# Walking Through an Antibody Interface on RepC

Target, replication initiation protein RepC from *Erythrobacter donghaensis* (possibly one domain of it): MTRKEAHLLFTSGREFIPATDDHQDWIIAACDIGKKLNINPRLMAKGFETLGIEQMLWGLHIVQWRVTEGMIDKNAGAYFNGMLRKAQTNELDLDRTIWGIRTEMGLRN

Starting design, an antibody Fv with heavy and light chains, each numbered sequentially from its first residue: VH: QVQLVQSGAEVKKPGASVKLSCKASGYTFTDNDMNWVRQAPGQGLEWIGRIDHDAGDTSYAQKFQGRATLTADESTSTAYMELSSLRSEDTAVYFCARDLFKKDSGFFDYWGQGTLVTVSS VL: DIQMTQSPSSLSASVGDRVTITCRASQSIRTLLNWYQQKPGKAPKLLIYAVDLLKSGVPSRFSGSGSGTDFTLTISSLQPEDFATYYCQQTSLYTVTFGQGTKVEIK

Predicted starting complex, target first:
């Protein structure tokens, strides 16, 4: 997932797409999403430590998008924690999830 | 579990050089940058520099540019810090510290036990 | 270089007290601010990174806040194991600087 691709996909979260590929900008963008979604700081830390910077950012963008689309039934933190459990058991596939979102939005390239 | 085990204490005379080692275990050595930080007796913490083991890239605090050299050996998972032209004010405990991430984020999640370097005439 | 100034340099407190330590940066570091705890003869331990993210295994009585230039570490109810020196550290602009430290002592 590139920043340009994310800009096309996460239209409701464009303010959280970092301006550069500098990892510090990506960390800050991820933290900004977490604050908007009221995700617990301990869970945010677990996310960074489990996923690394890149998957953390795109995972949080997925959560932000699903909240905005009304697909999450209230607790962004609980949804994100579910993603982390899948990552810890090697069951998380963000590329597959992103492809599914592209299909829902009719974005095929 | 992540461990950083540092080499033993050193006593040096002014003008000498010292080379310290930091052996990493419990993770893939090239997944995380290594940093070096020192602490003079009774004083605070001072960052020396960092090395991206995978790319071999280094950066140094301006104060140490030209005197400090950071290297690594992937085959032994060991980072090294060499400091030349030692002075008495270089007397300190020297720590290696792992960056939580591969890229120079500056979040030091695991530290070695420290190595005392004493510089005296 | 970005200077980090901690306040106070030292404090005395009792078990159960709320303790607040502040850190000021000489220019904006956005949220690239970390807190470390160090006990005598030991290496520093990362408590909080990116202002308020609690490292795994750190008790919830520790919290952080702030942005830009002014940051705060709070211990809501001081425990005997919390007597230590605390350092803030910035990592903005590919440089690392630490505050001078705040020693927290038992009263």
């Amino acid at each position: 997932m590139t920043r340009k691709e994310a800009h096309l996909l996460f239209t409701s979260g464009r303010e959280f797409i970092p301006a550069t590929d500098d990892h510090q900008d990506w960390i800050i963008a991820a933290c900004d999403i977490g604050k908007k979604l009221n995700i617990n700081p301990r869970l945010m830390a677990k996310g960074f430590e489990t996923l690394g910077i890149e998957q953390m950012l795109w995972g949080l963008h997925i959560v932000q998008w699903r909240v905005t689309e009304g697909m999450i039934d209230k607790n962004a933190g609980a949804y994100f924690n579910g993603m982390l459990r899948k990552a810890q058991t090697n069951e998380l596939d963000l590329d597959r999830t992103i492809w599914g979102i592209r299909t829902e939005m009719g974005l095929r390239n | 579990q992540v461990q950083l085990v540092q080499s033993g204490a050193e006593v040096k005379k002014p003008g000498a050089s010292v080379k310290l080692s930091c052996k990493a275990s419990g993770y893939t050595f090239t997944d995380n940058d290594m940093n070096w930080v020192r602490q003079a007796p009774g004083q605070g913490l001072e960052w020396i520099g960092r090395i991206d083991h995978d790319a071999g890239d280094t950066s140094y605090a301006q104060k140490f540019q030209g005197r400090a050299t950071l290297t690594a050996d992937e085959s032994t998972s060991t980072a090294y810090m060499e400091l030349s032209s030692l002075r008495s004010e270089d007397t300190a405990v020297y720590f290696c510290a792992r960056d939580l991430f591969k890229k120079d984020s500056g979040f030091f999640d695991y530290w070695g036990q420290g190595t005392l370097v004493t510089v005296s005439s | 270089d970005i200077q980090m100034t901690q306040s106070p340099s030292s404090l005395s407190a009792s078990v159960g007290d709320r303790v607040t330590i502040t850190c000021r940066a000489s220019q904006s570091i956005r949220t690239l601010l970390n807190w470390y705890q160090q006990k005598p003869g030991k290496a520093p331990k990362l408590l909080i990174y990116a202002v308020d993210l609690l490292k795994s295994g750190v008790p919830s009585r520790f919290s952080g806040s702030g942005s830009g230039t002014d940051f705060t570490l709070t211990i809501s109810s001081l425990q005997p194991e919390d007597f230590a020196t605390y350092y803030c550290q910035q990592t903005s602009l590919y440089t690392v600087t630490f505050g001078q430290g705040t020693k927290v002592e038992i009263k």

Every structure and every binding result described here was computed by a model; none was measured in a laboratory.

## 1. Heavy F107Y + light Y49N

The first design changed F107 in the third heavy-chain CDR (CDR-H3) and Y49 in the light-chain framework. It was predicted to diminish binding greatly, so the starting design remained the template. Heavy Y107 still packed against the target's I27, as F107 had. The bigger change was at light 49: the tyrosine had packed on the target's A45 and F48 and hydrogen-bonded to the A45 backbone and to E49, while asparagine only grazed A45 and F48. A likely reason is that asparagine is smaller and has no aromatic ring, though the two replacements were not tested apart.

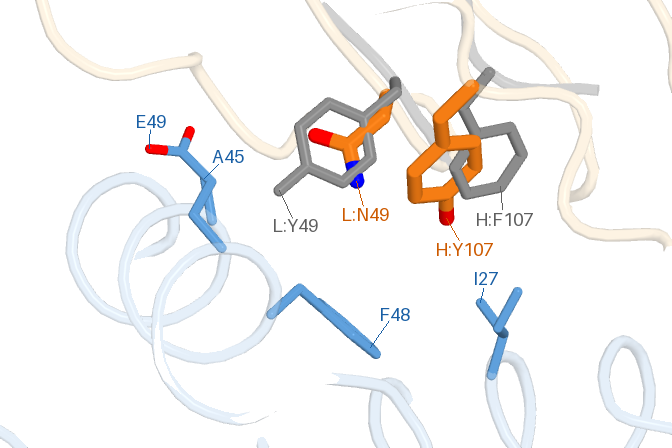
Close-up of light Y49N and heavy F107Y near the target's I27, A45, F48 and E49, with the old side chains in gray, the new ones in orange and the target's residues in blue. Here and below, any dashes link polar atoms that lie close in one sampled model; a bond that most other predictions lack is treated as absent in the text.

## 2. Light R30T + light D52S + light L53I

This design altered one residue in CDR-L1 and two in CDR-L2. The modelled interaction got much weaker, and the template stood. In the template, light R30 formed a salt bridge with the target's D25 and packed on I28, L53 packed on P41, M44, A45 and F48, and D52 made only slight contact with K35 and P41. The model could not place the new complex with confidence, so no replacement contacts can be read. Threonine carries no charge to pair with D25, which may have contributed.

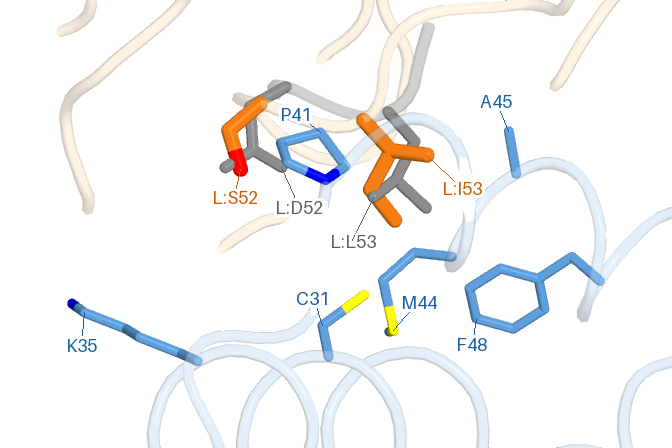
Close-up of light L53I and light D52S near the target's C31, K35, P41, M44, A45 and F48.

## 3. Light L32M + light Y49E + light L53I

Here the replacements fell in CDR-L1, the framework and CDR-L2, all on the light chain. The result was expected to be a far weaker binder than the template, which was kept. Light L32 had packed on the target's Q24 and I28, Y49 had bonded to E49 and to the A45 backbone, and L53 had filled a largely hydrophobic patch. Again the predicted pose was too uncertain to show what replaced them. One plausible problem is charge: glutamate at light 49 would bring a second negative group towards the target's E49.

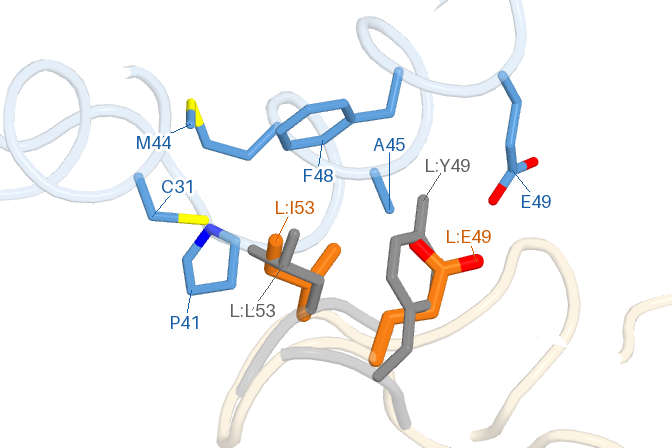
Close-up of light L53I and light Y49E, with the variant laid onto the earlier design's pose, near the target's C31, P41, M44, A45, F48 and E49.

## 4. Heavy F101K + light D52S + light L93Y

This design put a lysine into CDR-H3, a serine into CDR-L2 and a tyrosine into CDR-L3. Binding was predicted to drop severely, leaving the template in place. Heavy F101 had packed on the target's I27, F48, G52 and I53; K101 kept only G52 and I53. Light Y93 gained a backbone hydrogen bond to Q24, and heavy L100 newly packed on F48, but light K55 no longer packed on E49. The likeliest weak point is the charged lysine, which suits a hydrophobic surface less well than phenylalanine does.

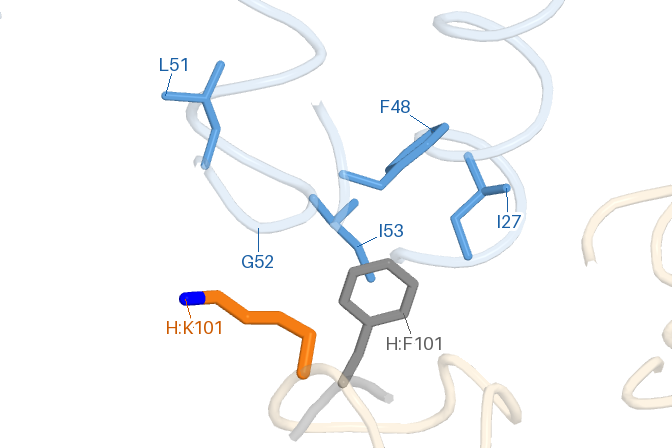
Close-up of heavy F101K near the target's I27, F48, L51, G52 and I53.

## 5. Light L54Y + light K55R

Two neighbours in CDR-L2 were changed together. This design was predicted to boost binding, and it became the new template. Light L54 had packed on the target's R42; Y54 packed on both P41 and R42. R55 kept the salt bridge to E49 that K55 had made, though not its packing there. There were costs too: light L53 no longer packed on P41 or A45, and S56 lost its hydrogen bond to E49. The broader reach of the tyrosine may explain the gain, but the pair was never separated.

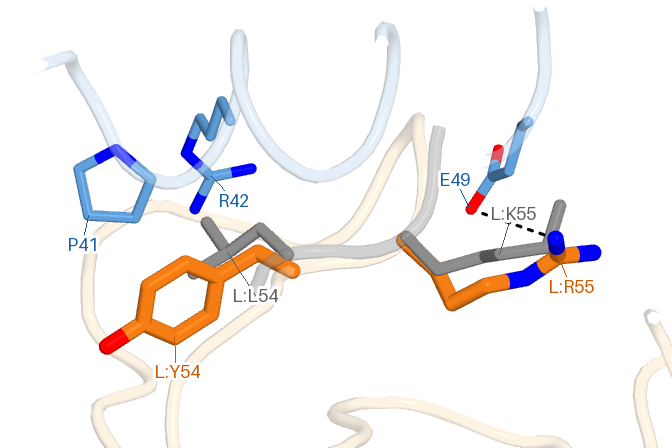
Close-up of light L54Y and light K55R near the target's P41, R42 and E49.

## 6. Light L32G + light R55K

The next design trimmed a CDR-L1 leucine to glycine and returned light 55 to lysine. The modelled interaction became far weaker, so the template carried on unchanged. K55 held the salt bridge with the target's E49 and packed on it as well. Light L32, by contrast, had packed on Q24 and I28, whereas G32 merely brushed Q24. Light R30 also stopped packing on I28, and hydrogen bonds from light Y49 to E49 and from light Y94 to D22 disappeared. Glycine has no side chain to fill the space, which probably hurt.

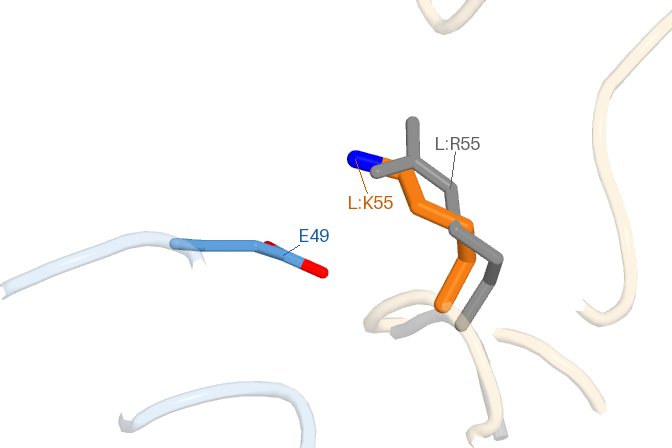
Close-up of light R55K near the target's E49.

## 7. Heavy F101Y + heavy S105Y + light R30N

Two CDR-H3 residues became tyrosines while a CDR-L1 arginine became asparagine. This was expected to be a much weaker binder, and the template was retained. Heavy F101 had packed on the target's I27, F48 and I53, heavy S105 had sat lightly against Q24 and I27, and light R30 had paired with D25. The model gave no trustworthy placement for the new complex, so the fate of each contact is unknown. Losing the positive charge opposite D25 is one possible cause.

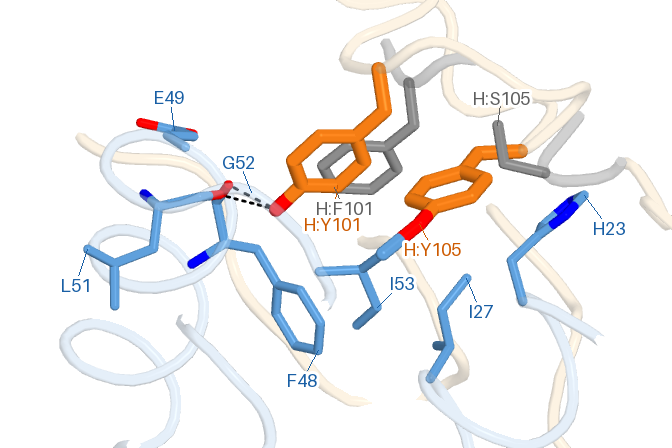
Close-up of heavy F101Y and heavy S105Y near the target's H23, I27, F48, E49, L51, G52 and I53.

## 8. Heavy S105Y + light Y49N

This design combined a bulkier CDR-H3 residue with a smaller framework one. It was predicted to diminish binding by a wide margin, and the template did not change. Heavy S105 had contributed little beyond slight contact with the target's Q24 and I27. Light Y49 had done more, packing on A45 and hydrogen-bonding to its backbone and to E49. With the binding pose unresolved, the model cannot show which replacement mattered more, although asparagine again offered less surface than tyrosine.

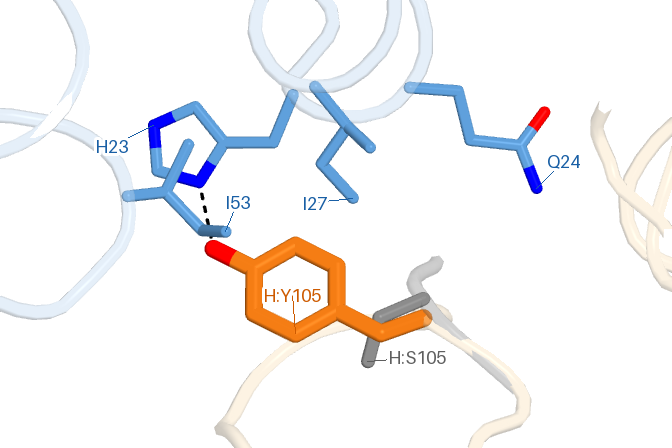
Close-up of heavy S105Y near the target's H23, Q24, I27 and I53.

## 9. Heavy D57T + light D52S

Both replacements removed an aspartate, one from CDR-H2 and one from CDR-L2. Predicted binding was essentially unchanged, and the template was not replaced. Heavy 57 had no steady contact with the target before or after. Light D52 had formed a salt bridge with the target's K35, while S52 made only faint contact with P41. Losing an ionic pair at no visible cost suggests that this one added little to the modelled binding, unless D57T offset the loss.

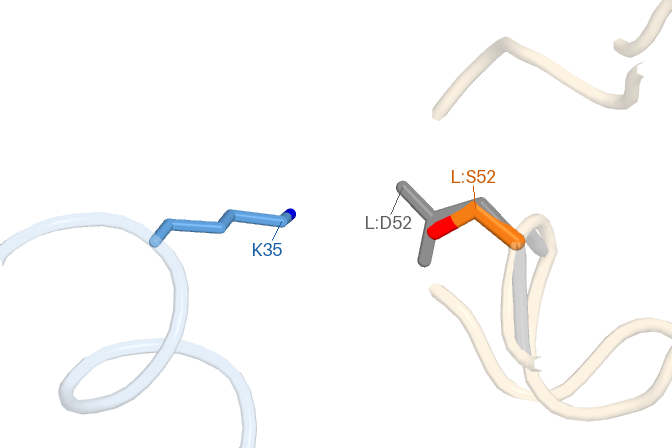
Close-up of light D52S near the target's K35.

## 10. Heavy F101V + light L53V + light S92Y

Two hydrophobic residues, in CDR-H3 and CDR-L2, became valines, and a CDR-L3 serine became tyrosine. The design was expected to bind more weakly, so the template held. Heavy V101 still packed on the target's F48 and I53 but gave up I27. Light V53 exchanged C31 for A45 and kept M44 and F48. Light Y92 touched Q24 no more firmly than S92 had, and light Y49 lost its hydrogen bond to E49. Valine's smaller side chain may have left the hydrophobic contacts less well filled.

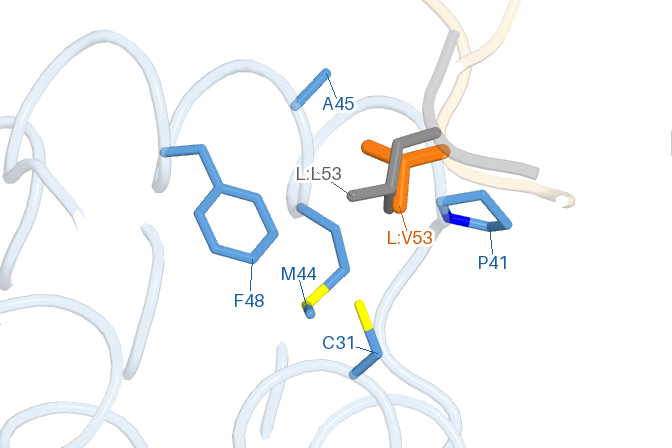
Close-up of light L53V near the target's C31, P41, M44, A45 and F48.

## 11. Light L32P + light Y49G

This pair changed CDR-L1 and the light framework. Modelled binding weakened dramatically, and the template stayed put. Light L32 had packed on the target's Q24 and I28, and Y49 had supplied packing on A45 plus hydrogen bonds to the A45 backbone and E49. The new complex had no reliable predicted pose. Glycine removes the whole tyrosine side chain, and with it any chance of those side-chain contacts; proline's own share of the loss cannot be told.

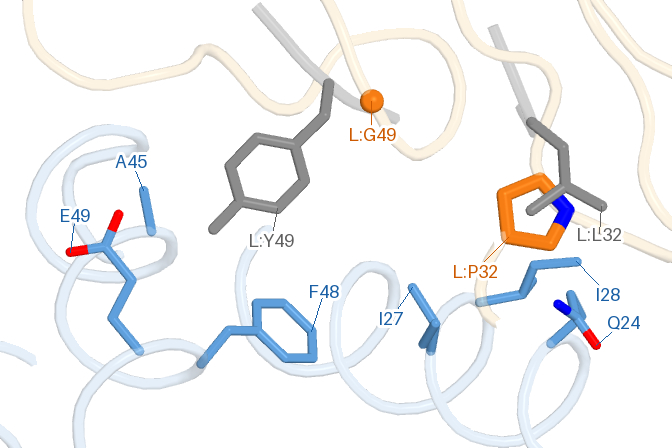
Close-up of light L32P and light Y49G near the target's Q24, I27, I28, A45, F48 and E49.

## 12. Heavy L100H + light R30V + light L53V

One CDR-H3 leucine and two light-chain CDR residues were replaced. The outcome was a much weaker predicted binder, and the template was kept. Heavy L100 had packed on the target's E49, light R30 had formed its salt bridge with D25 while packing on I28, and light L53 had packed on C31, M44 and F48. None of the new contacts could be modelled confidently. Valine might still suit I28, but it cannot pair with the charge on D25.

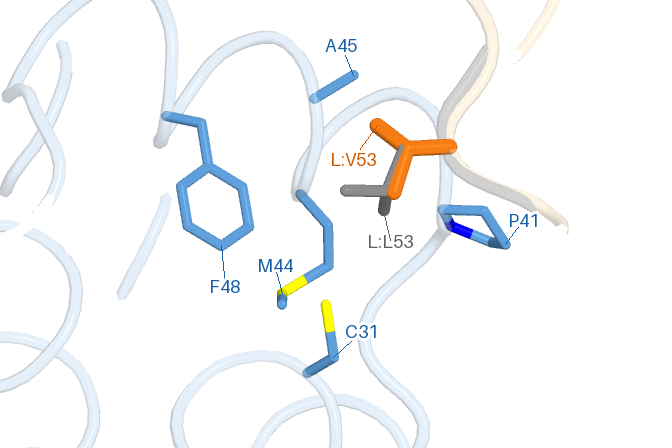
Close-up of light L53V, with the variant laid onto the earlier design's pose, near the target's C31, P41, M44, A45 and F48.

## 13. Heavy D104G + light R55K

This design removed a CDR-H3 aspartate side chain and put lysine at light 55 in CDR-L2. It came out about level with the template in predicted binding and was not carried forward. Heavy 104 made only slight contact with the target's Q24 either way, and K55 preserved the salt bridge with E49. Lysine and arginine are both positively charged, which fits the small effect. It also hints that L32G, rather than R55K, did most of the damage when those two were paired.

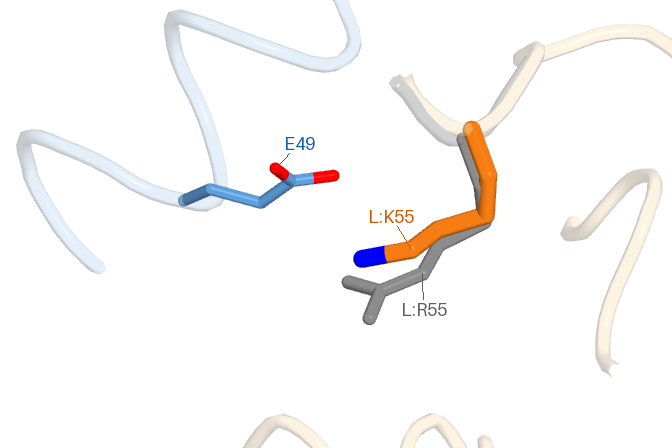
Close-up of light R55K near the target's E49.

## 14. Light L32Y + light Y49H

Here a CDR-L1 leucine became tyrosine, and the framework tyrosine became histidine. The modelled interaction was far weaker, so the template remained. The residues replaced were the same two that had packed on the target's Q24 and I28 and bonded around A45 and E49. No dependable pose emerged for the variant. Both newcomers are aromatic, so an aromatic ring alone evidently did not rescue the pair; the contacts do not say more.

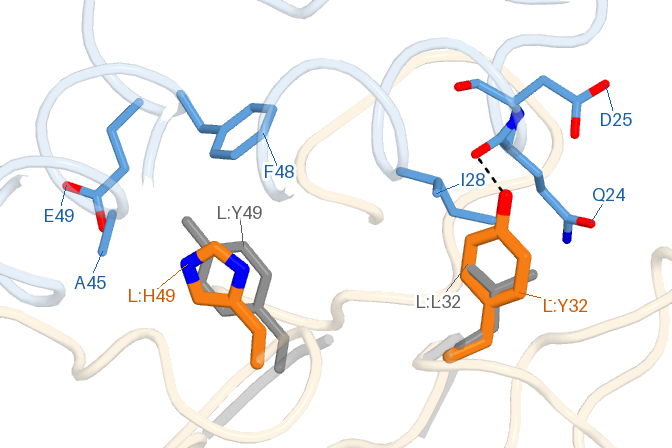
Close-up of light L32Y and light Y49H near the target's Q24, D25, I28, A45, F48 and E49.

## 15. Heavy D104L + light L53F + light Y54E

This design changed one CDR-H3 residue and two adjacent CDR-L2 residues. It was predicted to bind far less well, and the template survived. Yet several contacts looked richer: light F53 packed on the target's C31, P41, M44, A45 and F48, E54 formed a salt bridge with R42, and light D52 packed on P41. Heavy L104 still only skimmed Q24. Against that, E54 no longer packed on P41, and light R55 lost its salt bridge with E49. Those losses seem small beside the size of the drop, which the contacts do not fully explain.

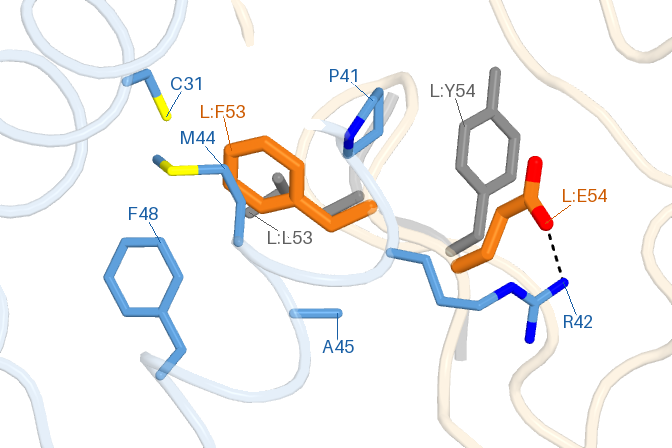
Close-up of light L53F and light Y54E near the target's C31, P41, R42, M44, A45 and F48.

## 16. Heavy D104E + light L32T + light R55A

The replacements lay in CDR-H3, CDR-L1 and CDR-L2. Binding was predicted to fall steeply, and the template was left as it was. Heavy D104 had touched the target's Q24 only lightly, but light L32 had packed on Q24 and I28, and light R55 had held the salt bridge with E49. The new pose was too uncertain to interpret. Alanine has no charge to offer E49, and threonine is more polar than leucine; either could have contributed.

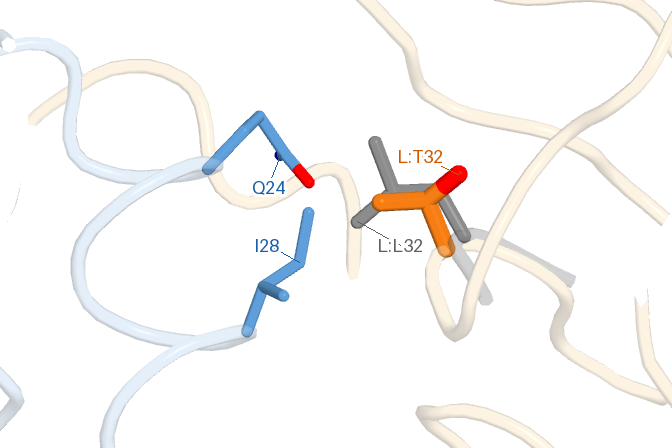
Close-up of light L32T near the target's Q24 and I28.

## 17. Light Y54L + light T91A + light Y94S

One CDR-L2 residue and two CDR-L3 residues were changed. The design was expected to be a weaker binder, and the template was not displaced. Light L54 packed on the target's R42 but not P41. A91 lost the backbone hydrogen bond to Q24, and S94 lost the bond Y94 had made to D22. Elsewhere, heavy L100 and light R55 both let go of E49, although light S56 bonded to it and light Y49 and L53 gained packing. Smaller side chains at 54 and 94 probably reached less of the target.

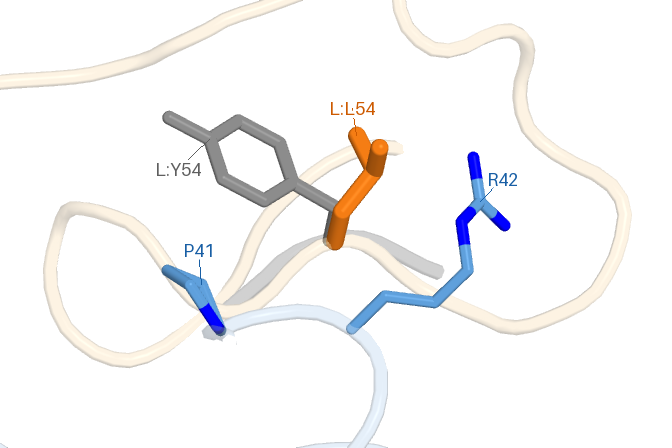
Close-up of light Y54L near the target's P41 and R42.

## 18. Heavy S105R + light D52A + light S92Y

This design placed an arginine in CDR-H3, an alanine in CDR-L2 and a tyrosine in CDR-L3. It was predicted to boost binding, and it took over as the template. Surprisingly, none of the three new residues made a strong contact: heavy R105 had no steady one, light A52 gave up the salt bridge with the target's K35, and light Y92 barely reached Q24. The gains lay nearby, where heavy D104 packed on H23 and I53 and light L53 packed on A45. The replacements may have acted indirectly, but the contacts do not show how.

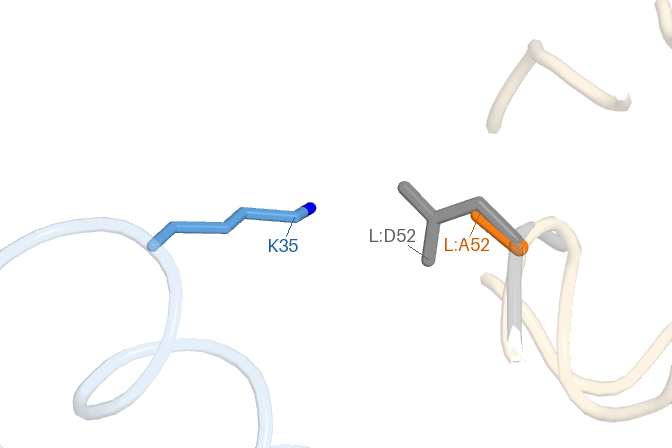
Close-up of light D52A near the target's K35.

## The final design

The last design was the best overall, and it was predicted to bind far more strongly than the starting one. It carries five replacements: heavy S105R and light D52A, L54Y, K55R and S92Y.

Final design, heavy and light chains: VH: QVQLVQSGAEVKKPGASVKLSCKASGYTFTDNDMNWVRQAPGQGLEWIGRIDHDAGDTSYAQKFQGRATLTADESTSTAYMELSSLRSEDTAVYFCARDLFKKDRGFFDYWGQGTLVTVSS VL: DIQMTQSPSSLSASVGDRVTITCRASQSIRTLLNWYQQKPGKAPKLLIYAVALYRSGVPSRFSGSGSGTDFTLTISSLQPEDFATYYCQQTYLYTVTFGQGTKVEIK

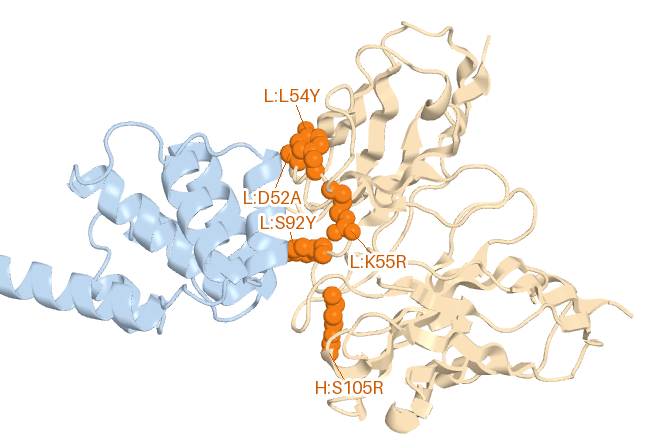
The whole final complex, with the target in pale blue, the binder in pale orange and the side chains that differ from the start as orange spheres.

## What this target wants from a binder

The predictions favor a light chain that does much of the work. Light Y49 is best left as tyrosine, packing on the target's A45 and bonding to its backbone and to E49; asparagine, glutamate, glycine and histidine all appeared in much weaker designs. Light L32 favors a leucine against Q24 and I28, since methionine, glycine, proline, tyrosine and threonine all fared badly. Light R30 favors a positive charge facing D25, and light L53 a leucine over C31, M44, A45 and F48. Every replacement at these four positions came with others, so the pattern is suggestive, not proven.

At light 54, a tyrosine that spans P41 and R42 is favored over leucine or glutamate. Light 55 wants a positive charge for E49, with little sign that arginine and lysine differ. On the heavy chain, F101 suits the hydrophobic ground around F48 and I53; lysine, tyrosine and valine there all belonged to weaker designs.

Some positions look more forgiving. Light D52 could lose its salt bridge with K35 without a clear penalty, and heavy D104G was tolerated alongside R55K. What the predictions advise against is shrinking or recharging the central contacts, or trusting a new contact on its own: light E54 gained a salt bridge with R42 in a design that was still predicted to bind far worse.